# Side-chain substitutions in a minibinder against an IPExxxVDY family protein

The target was an IPExxxVDY family protein from a Bacteroidota bacterium.

Target sequence: MAKFTLDIEYDYDFNLIGLCCHARDYKICWSINNYLGFDFTRQDNLKLITKVSTSEFSFFYYEDEDAQQEYSLISNRGTGGLLLPEQKQADYFLKLSGPVSNKQMERLIGKLKELDIIITAFPIEVEHLKSKQNLLLE

Starting minibinder sequence: GPEKHLLTVAPSTKEDPKTGLIPAYIFLRTVDGKEYQFDFKVKKDAKEWIYKRYIRKAFRTIGLKYKSKDTEIKRITLN

Structure prediction before any mutation:
Amino acid sequence: MAKFTLDIEYDYDFNLIGLCCHARDYKICWSINNYLGFDFTRQDNLKLITKVSTSEFSFFYYEDEDAQQEYSLISNRGTGGLLLPEQKQADYFLKLSGPVSNKQMERLIGKLKELDIIITAFPIEVEHLKSKQNLLLE
Amino acid sequence: GPEKHLLTVAPSTKEDPKTGLIPAYIFLRTVDGKEYQFDFKVKKDAKEWIYKRYIRKAFRTIGLKYKSKDTEIKRITLN
């Protein structure tokens, strides 16, 4: 019997999309599900604990088993501040883990922009984010 | 042999009070009869999607893809 140790995801090998959207979390979640055929469901809020506060961020999760991809929709605006302060313009992030081509990413961004509630959607380079550890979901 | 992979998810009850994490295990018997153990840690209130991430990672580690249609999953608690 072979034995392995699995670590929590500390790699930053995922794709990140910033979303500018004035709608509330449940509205953007419903709109993405309806238009893209996704099945995001609400999870317990993502908690960010600092010395001075605890901030909570809306968090939705969807798995595409056939594509071997998982998606997280996360609010940038929490109860005590921003999840990624260096990305103030984003209201939400869409995190995509799993195999995806550049063409598939461009298509996904294009379809997100077709939603009337989404002002814009843009790819974010995770490597250079100072707060990227806040995107490691456990 | 079995037509499905057999997978058991086994969180323990022994929480580390400093971290709030519990040891957890995946035991996997693939359709070809090979057996694997995967050790990991989760928060004691970890939700189903967290365990599913570890299940997917377990299959990927041995060069397979997790599919719900070819895998039978059960859960037990280790004391």

All structures described here were computed, and the effect of each substitution was inferred from those predictions rather than measured.

## Phe38 to Tyr and Lys52 to Met

The mutant combining Phe38 to Tyr with Lys52 to Met was predicted to bind far more weakly than the starting design. Phe38, on the binder's third strand, had rested against the target's Phe4 and Leu6, while Lys52, on its first helix, had formed a salt bridge with the target's Glu63. The substitutions added a hydroxyl to a nonpolar contact and removed a positive charge, and either could have been costly. The mutant could not be placed reliably on the target, and the starting design remained the incumbent, the best design so far.

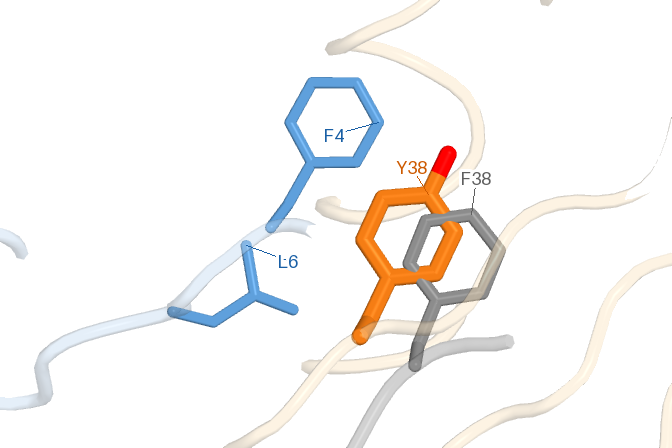
Phe38 to Tyr beside the target's Phe4 and Leu6, with the old side chain in gray, the new one in orange and target residues in blue, as in all close-ups. These views use one predicted model apiece and draw its polar contacts as dashes; the description keeps to bonds found in a majority of the models.

## Tyr36 to His and Thr61 to Ile

Substituting Tyr36 to His and Thr61 to Ile left predicted affinity essentially unchanged. On the third strand, His36 lay against the target's Phe4, whereas tyrosine had touched Ala2. On the helix, Ile61 kept threonine's contact with Phe4, although the binder's Lys57 lost its contact with the target's Leu6. Both positions appeared tolerant, unless opposing effects cancelled, and the incumbent was retained.

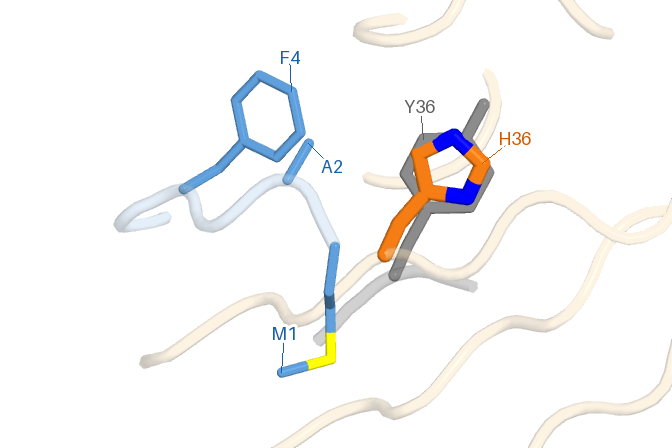
Tyr36 to His, with the target's Met1, Ala2 and Phe4.

## Arg56 to Asp and Ala58 to Tyr

Computed binding went down sharply with Arg56 to Asp and Ala58 to Tyr, both in the binder's first helix. Arg56 had bridged the target's Glu63 and Glu70 and hydrogen-bonded to its Tyr61, so an aspartate would probably be repelled there. Ala58 had only grazed the target's Leu6, and there may have been no room for a ring. No dependable complex emerged to distinguish these explanations, and the mutant was discarded.

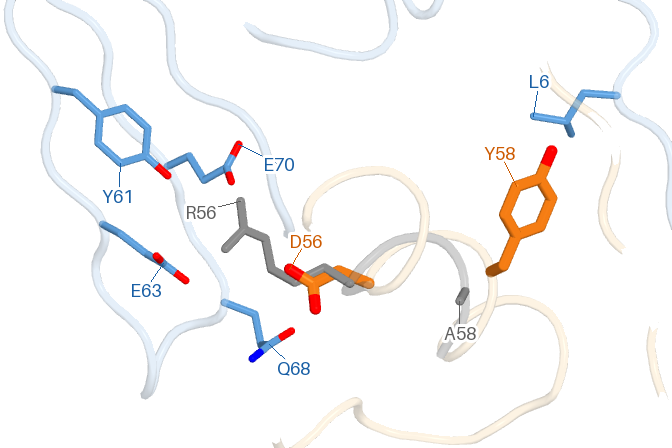
Arg56 to Asp and Ala58 to Tyr, with the target's Leu6, Tyr61, Glu63, Gln68 and Glu70.

## Arg53 to Phe and Ser68 to Gly

The pairing of Arg53 to Phe with Ser68 to Gly was computed to be unfavorable. Arg53, on the helix, had made a salt bridge with the target's Glu70 and a hydrogen bond to its Leu137 backbone, despite lying near the target's positive Lys95. Phe53 met Glu63 and Glu70 without any compensating charge. In a binder loop, Ser68 had hydrogen-bonded to the target's Glu65 through both side chain and backbone, whereas the Gly68 backbone bonded to Glu9. The whole binder had adopted a different pose, which obscured the role of each substitution. The incumbent stood.

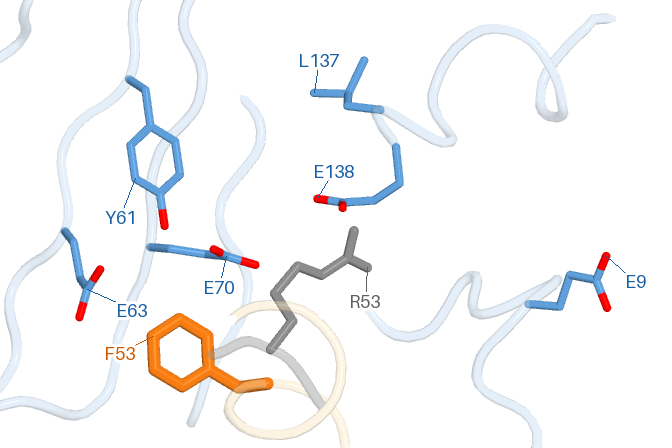
Arg53 to Phe, with the target's Glu9, Tyr61, Glu63, Glu70, Leu137 and Glu138.

## Glu35 to Ser

Glu35 to Ser made no appreciable difference to computed binding. Both residues, on the binder's third strand, touched the target's Met1 and formed a backbone hydrogen bond with its Ala2. Pairing between strands relies on main-chain atoms, which probably explained why the side chain could be shortened and neutralized. The substitution was not kept.

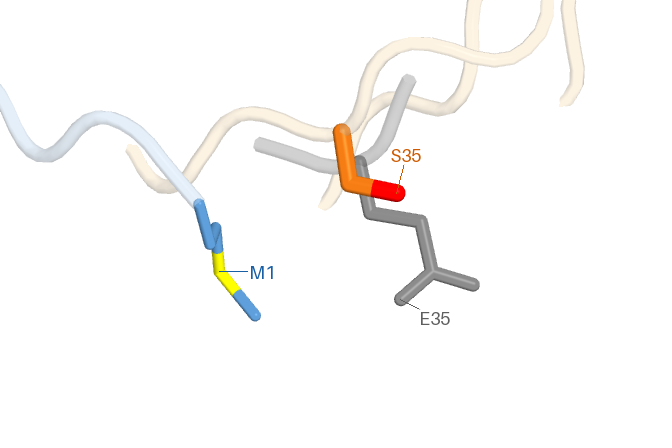
Glu35 to Ser beside the target's Met1.

## Lys52 to Arg

Lys52 to Arg was predicted to boost binding greatly. Both side chains reached from the helix to lie against the target's Glu63 and form a salt bridge with it, so the contacts alone did not explain the gain. Arginine's flat guanidinium group can offer a carboxylate paired hydrogen bonds, and it may have fitted Glu63 better than lysine's amine. This mutant became the incumbent.

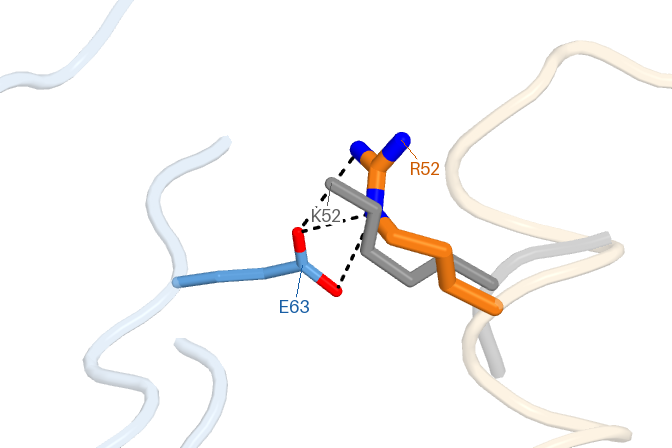
Lys52 to Arg beside the target's Glu63.

## Arg56 to Tyr

Predicted affinity decreased steeply with Arg56 to Tyr. The tyrosine lay against the target's Glu63, Gln68 and Glu70 and hydrogen-bonded to Glu63, but arginine's salt bridges to both glutamates were gone. A new bridge from the binder's Lys57 to the target's Asp11 did not compensate. This acidic patch seemed to need a positive charge more than an aromatic surface, and Arg56 was retained.

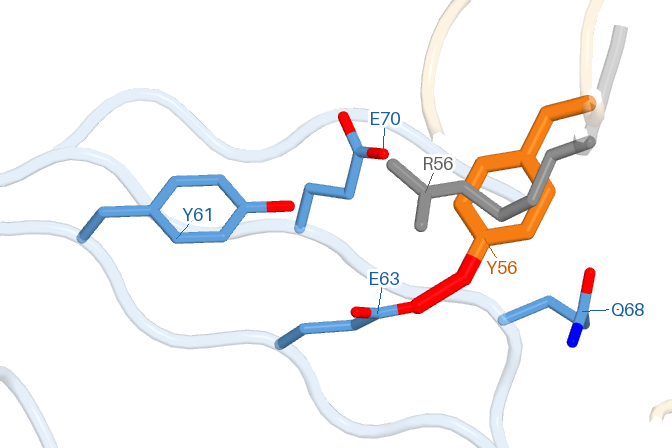
Arg56 to Tyr, with the target's Tyr61, Glu63, Gln68 and Glu70.

## Arg56 to Val and Thr61 to His

Together, Arg56 to Val and Thr61 to His were predicted to diminish binding severely. The short, neutral valine scarcely reached the glutamates that arginine had bridged. His61 added the target's Leu6 to threonine's contact with Phe4, while the binder's Ile62 lost Phe4. Binder residues Tyr36, Lys57 and Arg60 gained contacts, but the mutant was rejected. As Arg56 to Tyr had been very costly alone, losing the arginine was the likelier cause.

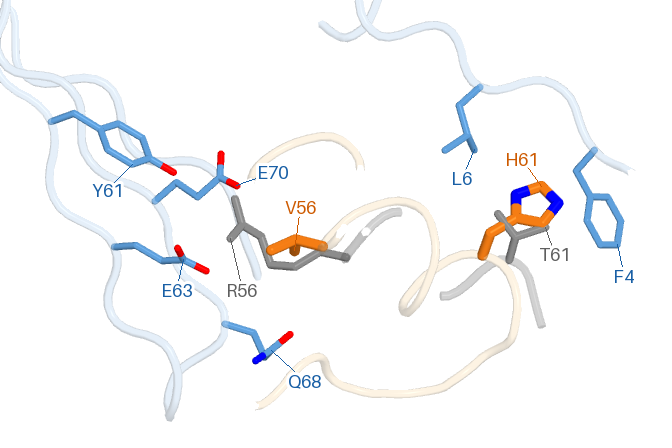
Arg56 to Val and Thr61 to His, with the target's Phe4, Leu6, Tyr61, Glu63, Gln68 and Glu70.

## Phe38 to Lys and Arg52 to Ala

With Phe38 to Lys and Arg52 to Ala, the binder was predicted to bind much more weakly. The first substitution put a charge where a ring had met the target's nonpolar Phe4 and Leu6, and the second removed the group that had paired with its Glu63. Either could plausibly have disrupted the interface, but the mutant's placement was too uncertain to tell. Neither was carried forward.

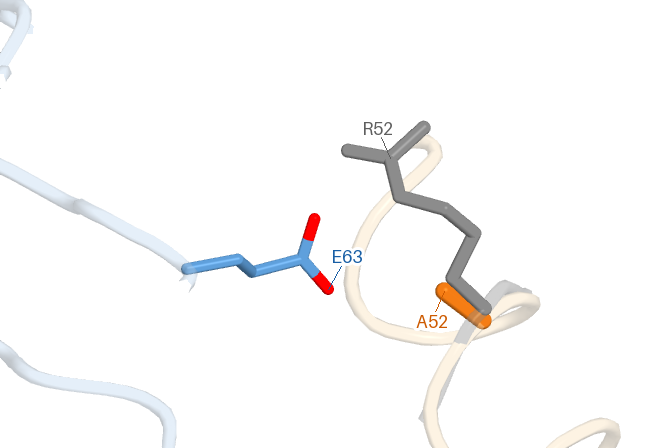
Arg52 to Ala beside the target's Glu63, with the mutant superimposed on the incumbent's pose.

## Phe38 to Tyr and Tyr54 to Phe

Phe38 to Tyr combined with Tyr54 to Phe was computed to be strongly unfavorable. Tyr38 still lay against the target's Phe4 and Leu6, and Phe54, on the helix, still met its Leu6 and Ile8. Only the contact between the binder's Ile62 and Phe4 disappeared, which hardly accounted for so large an effect. Burying a hydroxyl at position 38 may have been costly, as may removing one at 54. The incumbent was unchanged.

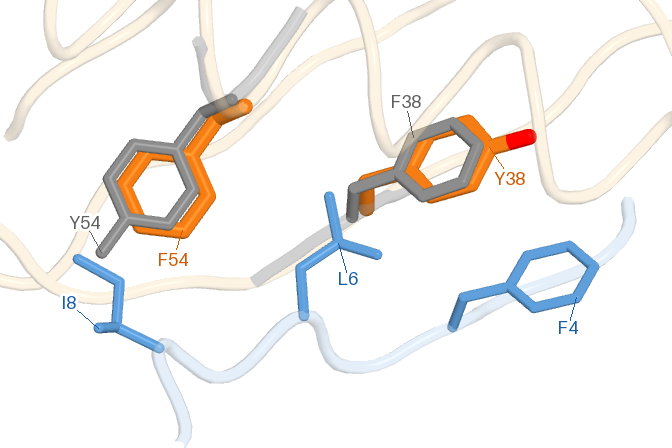
Tyr54 to Phe and Phe38 to Tyr, with the target's Phe4, Leu6 and Ile8.

## Leu21 to Lys and Arg60 to Gln

Predicted affinity increased with Leu21 to Lys and Arg60 to Gln. Leu21, on the binder's second strand, had made no persistent contact, whereas lysine formed salt bridges with Glu9 and Glu138 in the target's loops. Position 60, on the helix, did not consistently engage the target as either arginine or glutamine. The new bridges offered the readiest explanation, although neither substitution was tested alone. Both entered the incumbent.

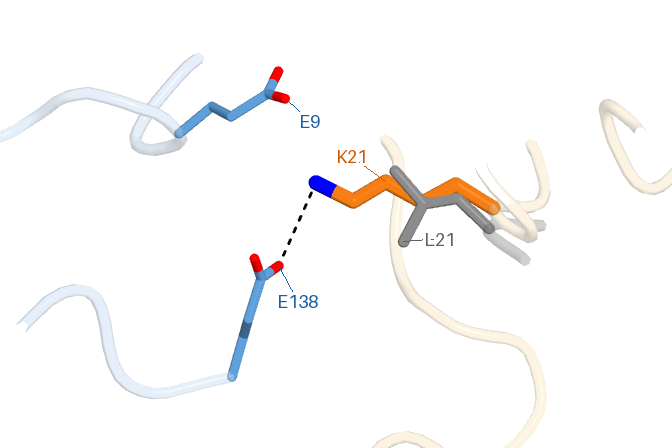
Leu21 to Lys, with the target's Glu9 and Glu138.

## Trp49 to Arg and Arg53 to Tyr

The mutant carrying Trp49 to Arg and Arg53 to Tyr, both on the helix, was predicted to bind more tightly. Arg49 preserved tryptophan's contacts with the target's Phe59, Tyr61 and Leu137, and exchanged a hydrogen bond to Gln43 for one to the Leu137 backbone. Arg53 had previously bonded to that backbone and bridged Glu70. Tyr53 gave up both interactions but kept the contact with the target's Ile8, hydrogen-bonded to its Asp11 and removed a positive charge near its Lys95.

The binder's Tyr54 also gained a hydrogen bond to the target's Ile8 backbone, while its Lys57 lost contact with Leu6. The substitutions may have been complementary, with Arg49 taking over the Leu137 bond and Tyr53 engaging the Asp11 loop. This mutant became the incumbent.

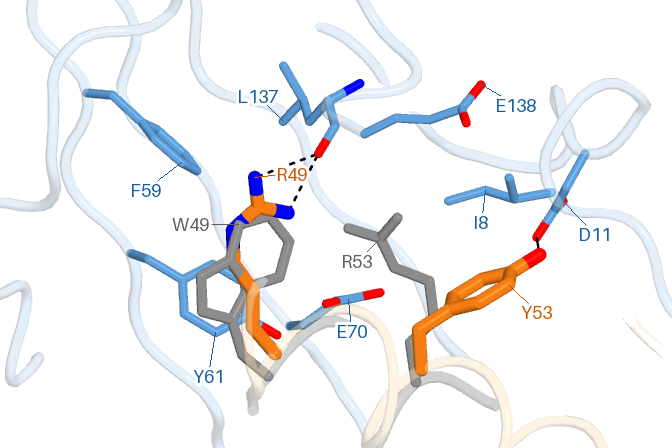
Trp49 to Arg and Arg53 to Tyr, with the target's Ile8, Asp11, Phe59, Tyr61, Glu70, Leu137 and Glu138.

## Arg52 to Leu and Tyr53 to Val

Computed binding went down markedly after Arg52 to Leu and Tyr53 to Val. Leu52 only brushed the target's Glu63, and Val53 retained Ile8 but no longer reached Asp11. The binder's Arg49 stopped resting against the target's Leu137, and Tyr54 lost its bond to the Ile8 backbone, although Lys57 gained contact with Ile8. Shorter, nonpolar side chains seemed poorly suited to these acidic partners, and the incumbent was kept.

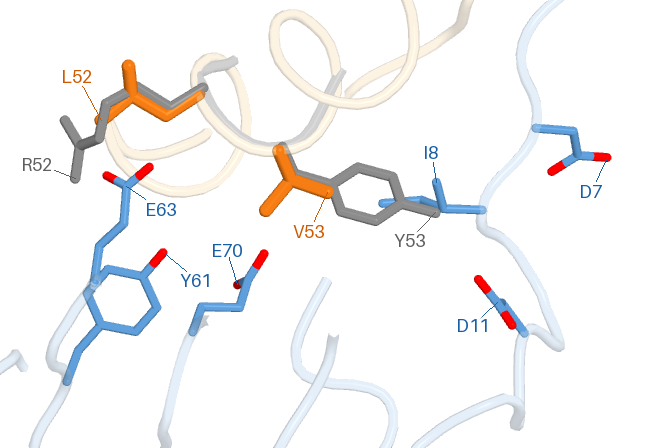
Tyr53 to Val and Arg52 to Leu, with the target's Asp7, Ile8, Asp11, Tyr61, Glu63 and Glu70.

## Arg49 to Gly

Arg49 to Gly alone was predicted to diminish binding drastically. Glycine had no side chain to cover the target's Phe59, Tyr61 and Leu137, and its flexibility may also have destabilized the helix. The prediction did not settle on a trustworthy binding mode, and Arg49 stayed.

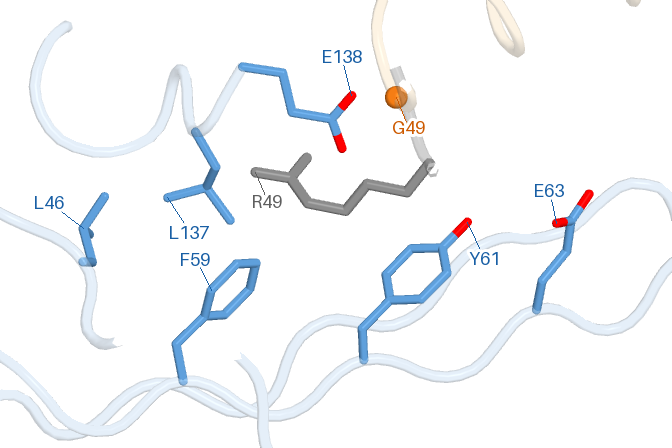
Arg49 to Gly, with the target's Leu46, Phe59, Tyr61, Glu63, Leu137 and Glu138.

## Tyr53 to Phe and Lys69 to Glu

Tyr53 to Phe with Lys69 to Glu decreased predicted affinity. Phe53 still lay against the target's Ile8 and Asp11 but could not hydrogen-bond to the aspartate, and the binder's Arg49 no longer rested against Leu137. Position 69, in a binder loop, only skimmed the target's Glu65 before and after. The missing hydroxyl was a plausible cause, though repulsion between Glu69 and Glu65 could not be excluded. The mutant was set aside.

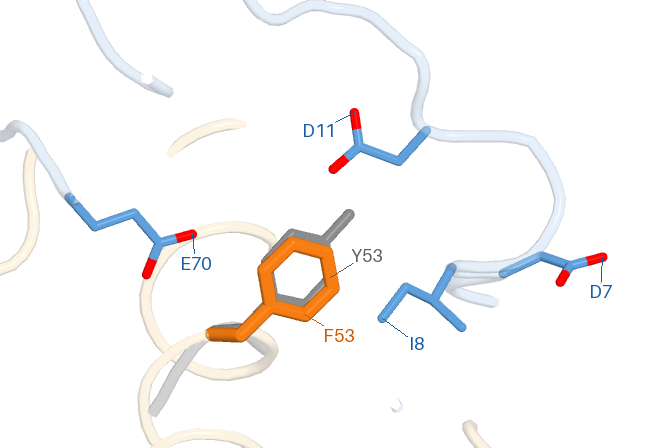
Tyr53 to Phe, with the target's Asp7, Ile8, Asp11 and Glu70.

## Tyr36 to Phe

Tyr36 to Phe was computed to be roughly neutral. Either ring lay against the target's Ala2, suggesting that the hydroxyl contributed little, in keeping with the earlier tolerance of histidine. The incumbent kept its tyrosine.

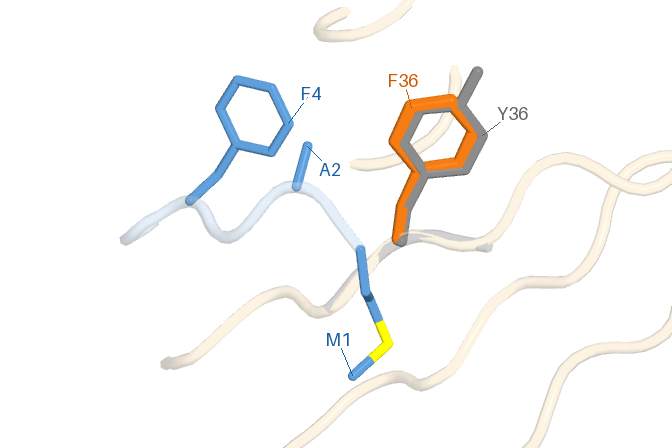
Tyr36 to Phe, with the target's Met1, Ala2 and Phe4.

## Arg52 to Lys and Tyr53 to Arg

Restoring two starting residues, through Arg52 to Lys and Tyr53 to Arg, was predicted to diminish binding. Lys52 kept the salt bridge to the target's Glu63 but lay less closely against it. Arg53 bridged Glu70 and bonded to the Leu136 backbone, yet abandoned Asp11 and again approached the target's Lys95. The binder's Lys57 exchanged its Asp11 bridge for contacts with Leu6 and Ile8, Tyr54 lost its bond to Ile8, and Arg49 stopped resting against Leu137. The result agreed with the earlier preference for arginine at 52, without isolating position 53. The incumbent stood.

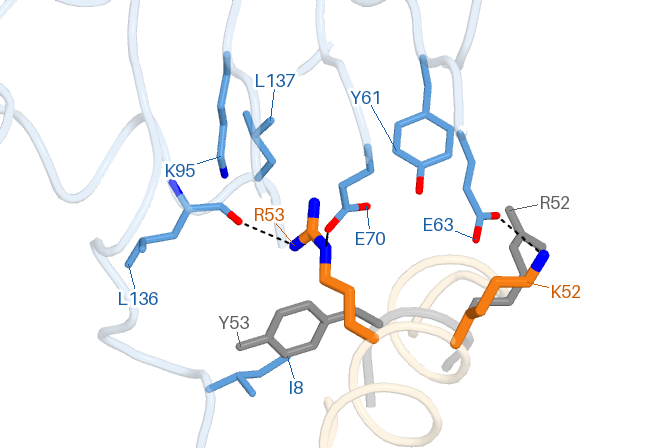
Tyr53 to Arg and Arg52 to Lys, with the target's Ile8, Tyr61, Glu63, Glu70, Lys95, Leu136 and Leu137.

## Arg49 to Val

The Arg49 to Val mutant was predicted to bind far more weakly. Valine still touched the target's Phe59 and Tyr61 but lost Leu137 entirely. Salt bridges from the binder's Lys21 to Glu9 and Glu138, and from its Lys47 to Asp44, also vanished, while its Lys43 gained Glu138 and its Arg52 gained Tyr61. Tryptophan and arginine had both reached Leu137, so a large side chain seemed necessary here. Valine was not adopted.

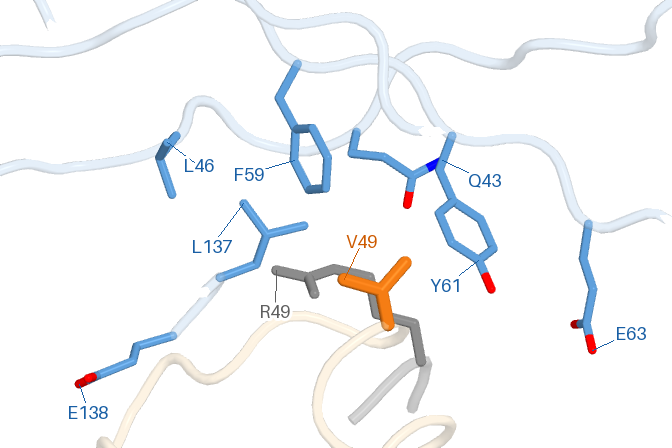
Arg49 to Val, with the target's Gln43, Leu46, Phe59, Tyr61, Glu63, Leu137 and Glu138.

## Arg52 to Gln

Arg52 to Gln sent computed binding down sharply. Arginine had paired with the target's Glu63, whereas the shorter, uncharged glutamine made no lasting contact with the target. Polarity alone was apparently insufficient, consistent with the poor predictions for every mutant that had a neutral residue here. Arg52 was retained.

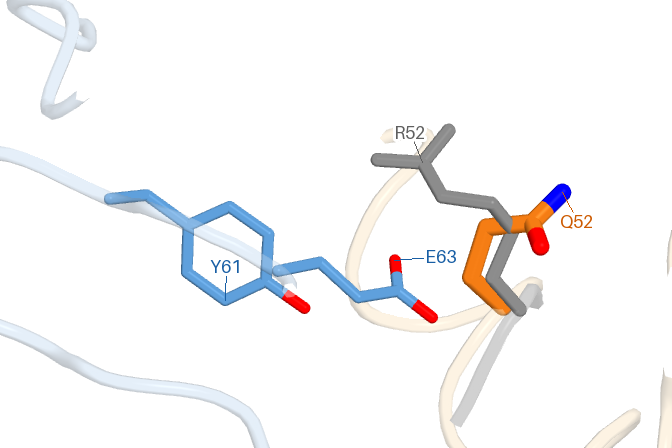
Arg52 to Gln, with the target's Tyr61 and Glu63.

## The final design and the target's preferences

The best design carried Leu21 to Lys, Trp49 to Arg, Lys52 to Arg, Arg53 to Tyr and Arg60 to Gln. Its interface was modelled with confidence, and it was predicted to bind far more tightly than the starting design.

Final minibinder sequence: GPEKHLLTVAPSTKEDPKTGKIPAYIFLRTVDGKEYQFDFKVKKDAKERIYRYYIRKAFQTIGLKYKSKDTEIKRITLN

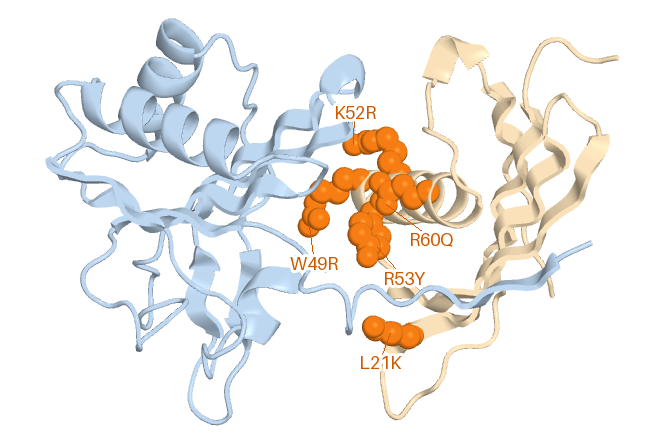
The final complex, with the target in pale blue, the binder in pale orange and side chains that differ from the start as orange spheres.

The predictions favored a binder that paired its third strand, through the backbones of residues 35, 37 and 39, with the target's Ala2, Phe4 and Leu6. Side chains at binder positions 35 and 36 tolerated the changes tried. Phe38 against the target's Phe4 and Leu6 appeared best left nonpolar, although it was never substituted alone.

On the binder's helix, the clearest computed preferences were for arginine at 52, facing the target's Glu63, and arginine at 56, bridging Glu63 and Glu70. Position 49 called for a large side chain spanning the target's Phe59, Tyr61 and Leu137. With arginine there, tyrosines at 53 and 54 supplied both rings and hydrogen bonds to the target's loop at Ile8 and Asp11. Lysine at 21, reaching the target's Glu9 and Glu138, was also favored, though on evidence from a double mutant.

The predictions argued against neutral residues at 52, neutral or acidic ones at 56, small ones at 49, and probably polar ones at 38. Positive charge appeared most useful where it met the target's carboxylates while staying clear of its Lys95.